Designing a nanobody against CutA

How does a binder grip a largely helical surface where small alanines and greasy leucines lie among glutamate, glutamine and arginine? It has to cover the nonpolar patches while leaving the polar groups with partners, either its own atoms or water. This site on the bacterial divalent-cation tolerance protein CutA poses that problem to a nanobody (VHH). The structures and binding effects described here, however plausible, are computed rather than measured.

Target sequence: MTDAIVVLCTCPDQTRADLLCEQLLNQRLAACINQLSGVTSVYRWQGKVERATEIQLIIKSRQPLFAELQACIQANHPYEVPELLALPVSAGLPAYLDWLNEETA

Starting nanobody: EVQLVESGGGVVQPGRSLRLSCAASGFTFKDYIMHWVRQAPGKGLEWIGNIFIKGVTAYNPSLKSLVTISRDDSTNTLYLQMNSLRAEDTAIYYCARTDPEDYDAYNPLAGIDSWGKGTLVTVSS

Predicted complex (target, then binder):
């Protein structure tokens, strides 16, 4: 069993994505973060369907760190309610999971 | 046995600063989220803030500019720095802990499983 999680979080631009990644990695709240550009977000907000171009972060971390990771993102994220969803990792390459544990220890 | 012992309370003049300490024992301090909570006379509990295991802090928005929480994992000690004290800061100040697994970001008090006895701070001219 692993306590690894994948956390989904979107940013409005590259500058904020880079800042969040630097903060999370430096504090060892994440081991690895993928940044996917060219993401179009379509969502309902205050009765309207909205569209925005965003950067999708895919953050590799561990469940015991999620609350702290959330606090770090909220302190540095421009949105009051950012996308922030944790997905449990059901299985992974053992060496990769060991590395993830080491980098977030 | 989990023990949390606050110290540094006392009578202080308005406008001054005060640093409270909380000595922890009976558990692995570095693995727990630590909180400061206060209770003014005749009032309910007011969450001041917490510090997570990697050192990220979260604060009650109404107090954020007036307080700083820090921890020293090598001495198992939690600190609260309070600045520009006012009469309304008179309260019993409690140290408390939360297992990271039980932390509730919407209601941080809900996850607390152990409390100190508190230290009285009186802000009086």
């Amino acid at each position: 069993m692993t306590d690894a999680i994948v956390v989904l979080c979107t940013c409005p631009d590259q500058t904020r994505a880079d800042l969040l990644c630097e903060q999370l990695l430096n504090q060892r709240l994440a081991a690895c973060i993928n940044q996917l550009s060219g993401v179009t977000s379509v969502y309902r907000w205050q009765g309207k369907v909205e569209r925005a171009t965003e950067i999708q972060l895919i953050i590799k971390s561990r469940q015991p760190l999620f609350a702290e990771l959330q606090a770090c993102i909220q302190a540095n994220h421009p949105y009051e309610v950012p996308e922030l969803l944790a997905l449990p990792v059901s299985a992974g390459l053992p060496a990769y999971l060991d590395w993830l544990n080491e980098e977030t220890a | 046995e989990v023990q949390l012992v606050e110290s540094g309370g006392g009578v202080v003049q308005p406008g001054r600063s005060l640093r409270l300490s909380c000595a922890a024992s009976g558990f692995t301090f570095k693995d727990y989220i630590m909180h400061w909570v206060r209770q003014a006379p005749g009032k309910g509990l007011e969450w001041i803030g917490n510090i997570f295991i990697k050192g990220v802090t979260a604060y009650n928005p109404s107090l954020k500019s007036l307080v700083t929480i820090s921890r020293d994992d090598s001495t198992n000690t939690l600190y609260l720095q309070m600045n520009s004290l006012r009469a309304e800061d008179t309260a019993i100040y409690y140290c408390a802990r939360t297992d990271p697994e039980d932390y509730d970001a919407y209601n941080p008090l809900a996850g607390i499983d152990s409390w100190g006895k508190g230290t009285l701070v009186t802000v009086s001219s």

Numbering runs sequentially along each chain and follows no antibody scheme. At the start, the binder touches CutA mostly through its CDR2 loop. Its Phe52 rests on target Ala67, Glu68 and Ala71, while its residues 53 to 56 make backbone hydrogen bonds to target Glu68. From CDR3, Tyr103 meets target Ala67. Each round makes one substitution in the reference, the best design so far, and is judged against it.

1. If we change the binder's phenylalanine 52 to tyrosine, does predicted binding go down? Yes, it drops. The CDR2 ring still lies against target Ala67, Glu68 and Ala71. Elsewhere, binder Pro100 picks up target Pro64, while binder Val56 loses target Cys72. Tyrosine adds only a hydroxyl, which may be costly to take out of water or may nudge the loop out of position. The starting design remains the reference.

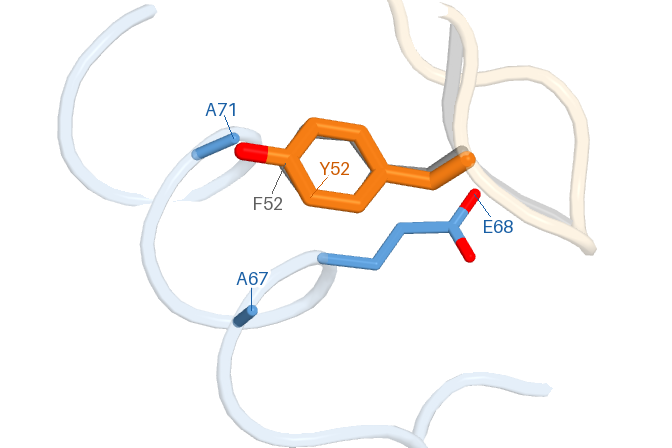
Phenylalanine 52 to tyrosine, with the old side chain in gray, the new one in orange, and target Ala67, Glu68 and Ala71 in blue. These views use one predicted model apiece and draw its polar contacts as dashes; the text follows the consensus of the predictions, so the two can differ.

2. Say we change phenylalanine 52 to valine: gain, loss or no real change? A large predicted loss. The variant cannot be placed reliably on the target, so its contacts are unknown. A short, branched side chain probably cannot span target Ala67, Glu68 and Ala71 as the flat ring does. Phe52 stays.

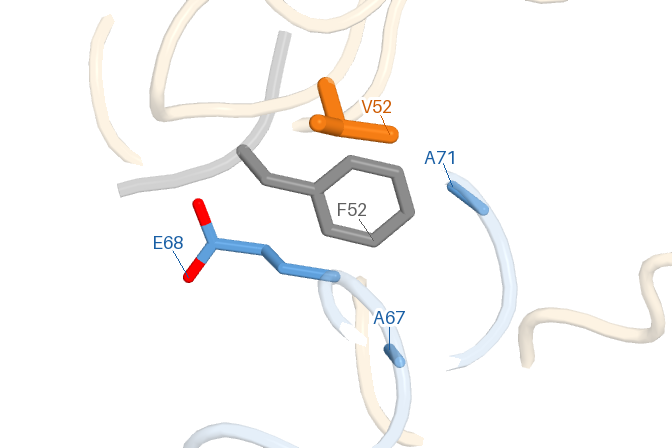
Phenylalanine 52 to valine, beside target Ala67, Glu68 and Ala71.

3. Is isoleucine 53 to methionine, in CDR2, a gain-of-affinity substitution? Yes, predicted affinity improves. Both residues make the backbone hydrogen bond to target Glu68, but methionine gives up the contact that isoleucine has with target Leu65, so the contacts do not explain the gain. One possibility is that a flexible, unbranched, nonpolar side chain lets the loop settle more comfortably. Met53 joins the reference.

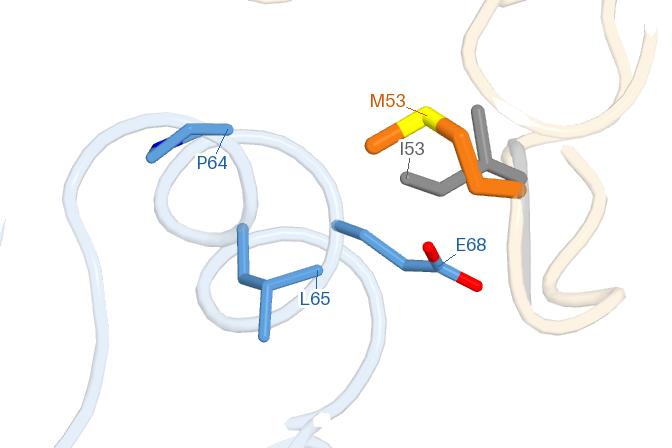
Isoleucine 53 to methionine, with target Pro64, Leu65 and Glu68.

4. A quick check on phenylalanine 52 to tryptophan: gain, loss or wash? A computed loss, and a large one. The double ring touches the same three target residues, Ala67, Glu68 and Ala71, but binder Tyr103 comes away from Ala67. The extra bulk may crowd a patch that CDR2 and CDR3 share, so keeping the same neighbours need not mean keeping the fit. The reference is unchanged.

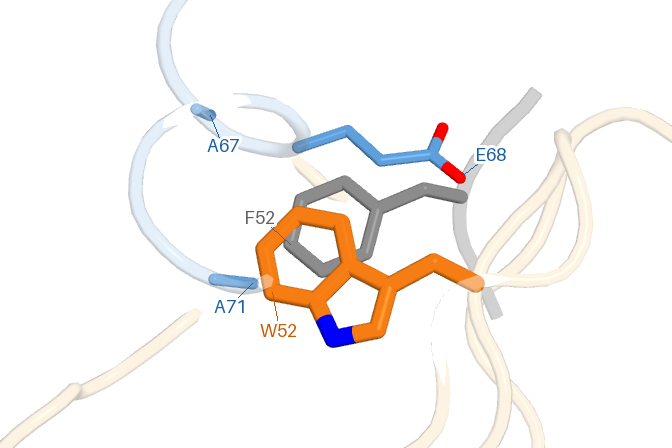
Phenylalanine 52 to tryptophan, beside target Ala67, Glu68 and Ala71.

5. If we change the binder's alanine 105 to histidine, in CDR3, does predicted binding go down? No, it goes up. Alanine only grazes target Gln70. Histidine lies against target Ala67, Gln70 and Ala71, and hydrogen-bonds to Gln70 and the backbone of Ala67. Nearby, binder Met53 now reaches target Leu65, binder Val56 loses target Ala71, and binder Lys54 comes close to the like charge of target Arg62. With so much shifting, the gain could reflect how the loops sit as much as the new bonds. His105 is carried forward.

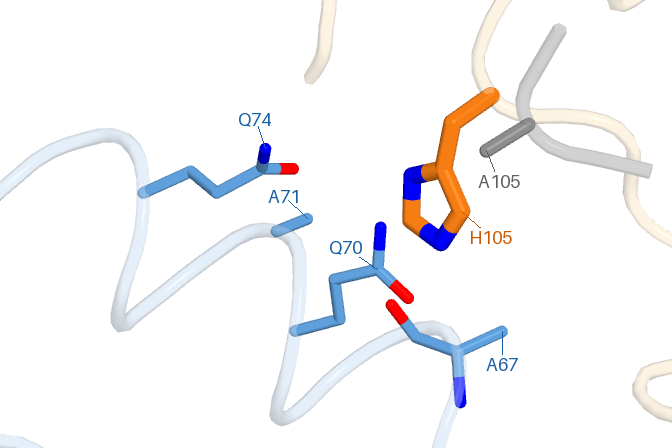
Binder alanine 105 to histidine, with target Ala67, Gln70, Ala71 and Gln74.

6. Suppose we change glutamate 101 to leucine, also in CDR3: gain, loss or no real change? A predicted gain. Glutamate scarcely reaches target Gln63, whereas leucine settles against it, and binder Val56 recovers target Ala71. Glutamine has a polar tip but a hydrocarbon stem, which leucine can plausibly cover without the cost of drawing a charge out of water. Leu101 enters the reference.

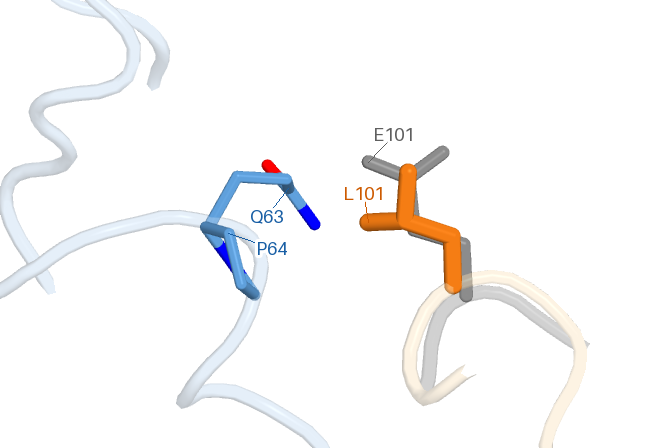
Glutamate 101 to leucine, with target Gln63 and Pro64.

7. Does lysine 54 to tryptophan, in CDR2, raise affinity? No, modelled affinity falls sharply. Lysine runs along target Arg28, Leu29, Leu65 and Glu68. Besides its backbone bond to Glu68, it hydrogen-bonds to the backbone of Thr104 and Ala105 at the end of the target chain. The tryptophan variant gives no trustworthy bound structure, but a reasonable inference is that its broad, rigid rings are too big for this space. Lys54 stays.

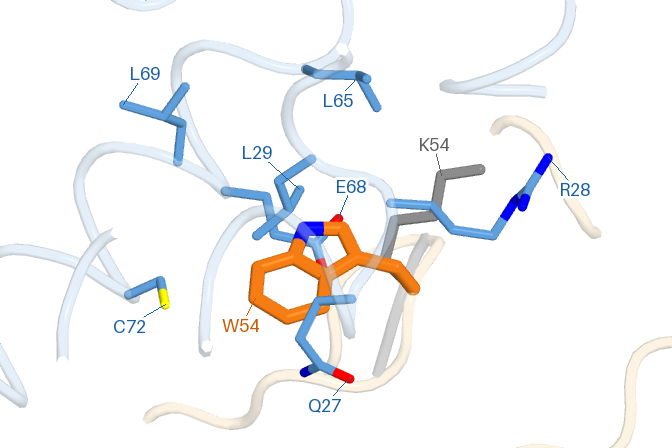
Lysine 54 to tryptophan, laid onto the earlier design's pose among target Gln27, Arg28, Leu29, Leu65, Glu68, Leu69 and Cys72.

8. What of glycine 55 to arginine, in CDR2: gain, loss or wash? The prediction is a wash. Arginine might seem a natural partner for target Glu68, yet it forms no salt bridge and simply keeps the backbone hydrogen bond that glycine makes. Binder Val56 and Pro100 lose touch with target Ala71 and Pro64, respectively, at no clear net cost. This position appears to work through its main chain, and the reference keeps Gly55.

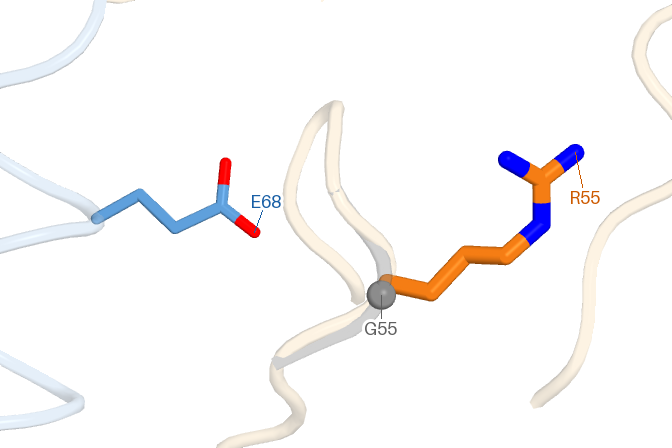
Glycine 55 to arginine, beside target Glu68.

9. If we change lysine 54 to histidine, does computed binding go down? No, it holds about steady. Histidine keeps the backbone bond to target Glu68 and still lies against target Arg28, Leu29 and Leu65, trading its packing against Glu68 for Thr104. Its hydrogen bonds to the target backbone go to Gln27, Arg28 and Thr104, where lysine's go to Thr104 and Ala105. The space seems to accept either moderately sized hydrogen-bond donor. With no clear advantage in switching, Lys54 remains.

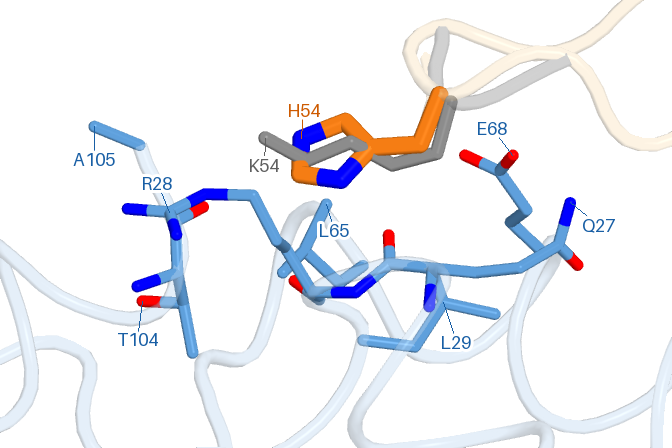
Lysine 54 to histidine, among target Gln27, Arg28, Leu29, Leu65, Glu68, Thr104 and Ala105.

10. Say we change the binder's histidine 105 to proline: gain, loss or no real change? No real change is predicted. Proline only brushes target Gln70, giving up histidine's hydrogen bonds and its packing across target Ala67, Gln70 and Ala71. The contacts do not account for the tie. Proline may compensate by stiffening CDR3, which cautions against crediting the gain in round 5 to hydrogen bonds alone. His105 is retained.

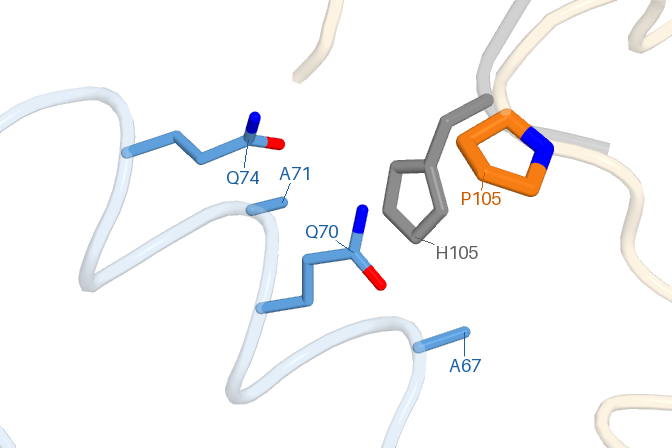
Binder histidine 105 to proline, with target Ala67, Gln70, Ala71 and Gln74.

11. A quick check on tyrosine 103 to phenylalanine, in CDR3: gain, loss or wash? A wash, as modelled. Either ring rests on target Ala67, which suggests that the ring supplies the contact and the hydroxyl adds little. The reference keeps Tyr103.

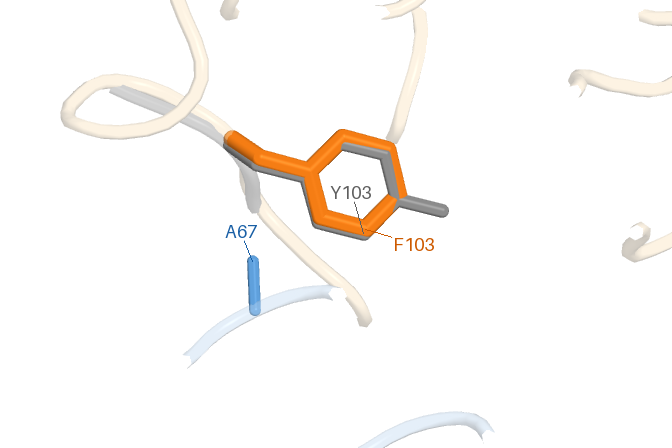
Tyrosine 103 to phenylalanine, beside target Ala67.

12. Is methionine 53 to asparagine a gain-of-affinity substitution? No, it reduces predicted affinity. The backbone bond to target Glu68 survives, but the contact with target Leu65 goes. A short polar amide is probably a poorer neighbour for leucine than a nonpolar chain is. The missing contact is unlikely to be the whole reason, since methionine comes out ahead in round 3 without it. Met53 stays.

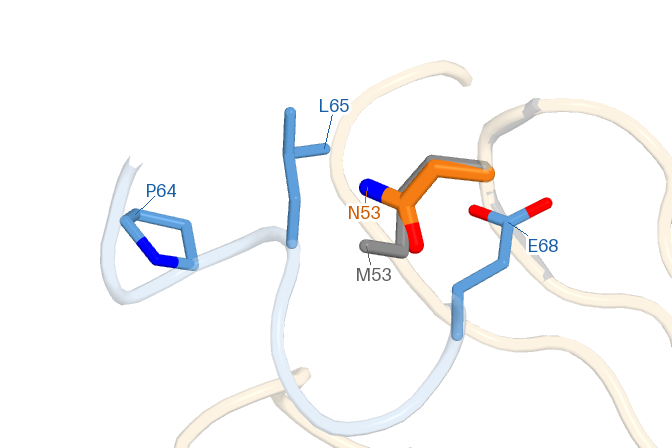
Methionine 53 to asparagine, with target Pro64, Leu65 and Glu68.

13. If we change methionine 53 to phenylalanine, does predicted binding go down? Yes, it drops steeply. The residue keeps its contact with target Leu65 and its backbone bond to Glu68, and even adds target Pro64. However, binder Val56 loses target Cys72, and binder His105 loses target Ala71. The rigid ring may win its local contact by propping other parts of the binder away from the helix. The reference is unchanged.

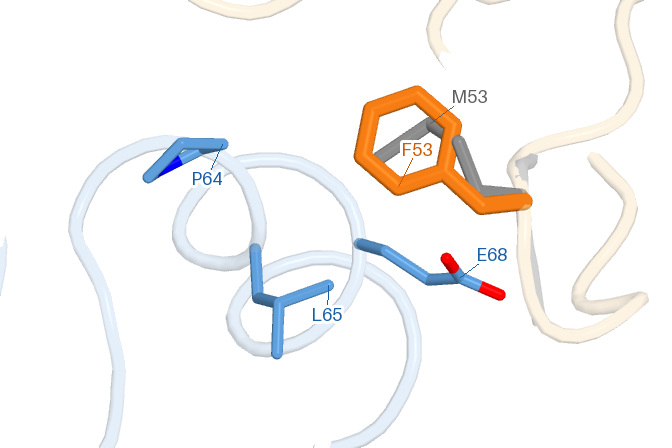
Methionine 53 to phenylalanine, with target Pro64, Leu65 and Glu68.

14. Suppose we change valine 56 to isoleucine, in CDR2: gain, loss or no real change? Computed binding hardly moves. Isoleucine keeps the backbone bond to target Glu68 and the packing against Glu68 and Cys72, though it no longer touches Ala71. Both side chains are branched and nonpolar, and the extra carbon apparently buys nothing. Val56 remains.

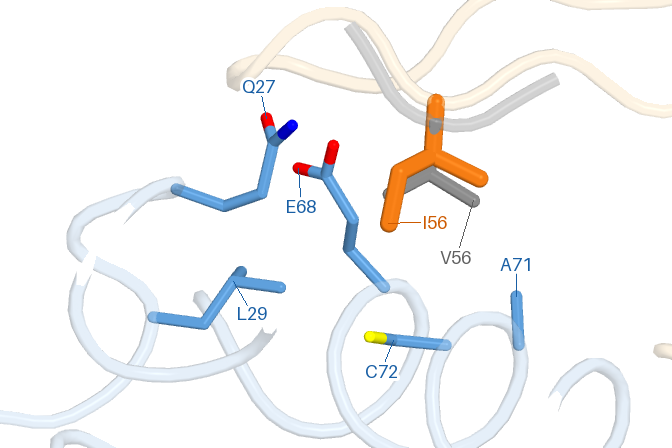
Valine 56 to isoleucine, with target Gln27, Leu29, Glu68, Ala71 and Cys72.

15. How about phenylalanine 52 to valine, now with Met53, Leu101 and His105 in the binder: gain, loss or wash? A large predicted loss. As in round 2, no dependable binding arrangement emerges. The gains elsewhere seem unable to replace the ring that covers target Ala67, Glu68 and Ala71, so Phe52 is kept.

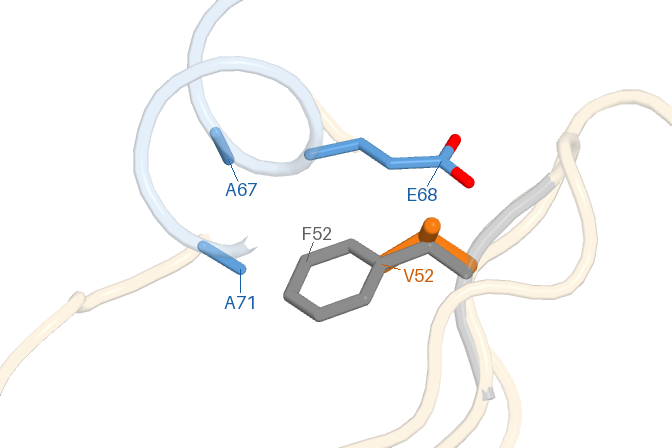
Phenylalanine 52 to valine, laid onto the earlier design's pose beside target Ala67, Glu68 and Ala71.

16. Does phenylalanine 52 to glutamine raise affinity? No, it greatly reduces predicted affinity. The position of this variant on the target is too uncertain to read contacts from. Glutamine is longer than valine, but it is flexible and polar, and presumably a poor cover for the methyl groups of target Ala67 and Ala71. The reference stands.

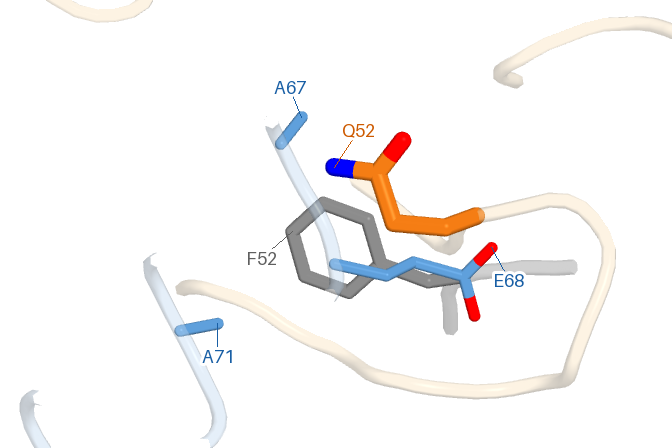
Phenylalanine 52 to glutamine, beside target Ala67, Glu68 and Ala71.

The best design overall is the reference reached in round 6, and its predicted binding is far better than that of the start. It carries isoleucine 53 to methionine, glutamate 101 to leucine and alanine 105 to histidine, and its interface is modelled with confidence.

Final nanobody: EVQLVESGGGVVQPGRSLRLSCAASGFTFKDYIMHWVRQAPGKGLEWIGNIFMKGVTAYNPSLKSLVTISRDDSTNTLYLQMNSLRAEDTAIYYCARTDPLDYDHYNPLAGIDSWGKGTLVTVSS

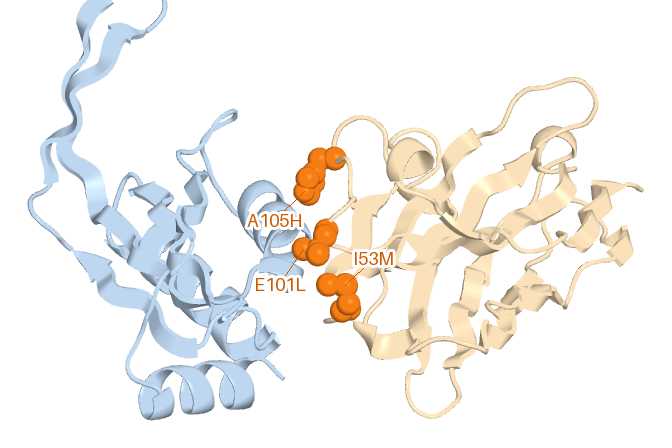
The whole final complex, with the target in pale blue, the binder in pale orange and the side chains that differ from the start as orange spheres.

What, then, does CutA want from a binder? The predictions favor a CDR2 whose residues 53 to 56 hold target Glu68 through backbone hydrogen bonds, with phenylalanine at 52 covering target Ala67 and Ala71. They favor flexible, nonpolar methionine at binder position 53, and lysine or histidine at 54 to reach the target's backbone. Position 55 accepts glycine or arginine, and 56 accepts valine or isoleucine. In CDR3, they favor leucine over glutamate at 101, beside target Gln63, and accept either tyrosine or phenylalanine at 103. Histidine does better than alanine at 105, with proline about as good.

The predictions count against every replacement tried for Phe52, whether smaller, larger or more polar. They also disfavor a short polar side chain or a rigid aromatic ring at binder position 53, and the bulk of tryptophan at 54.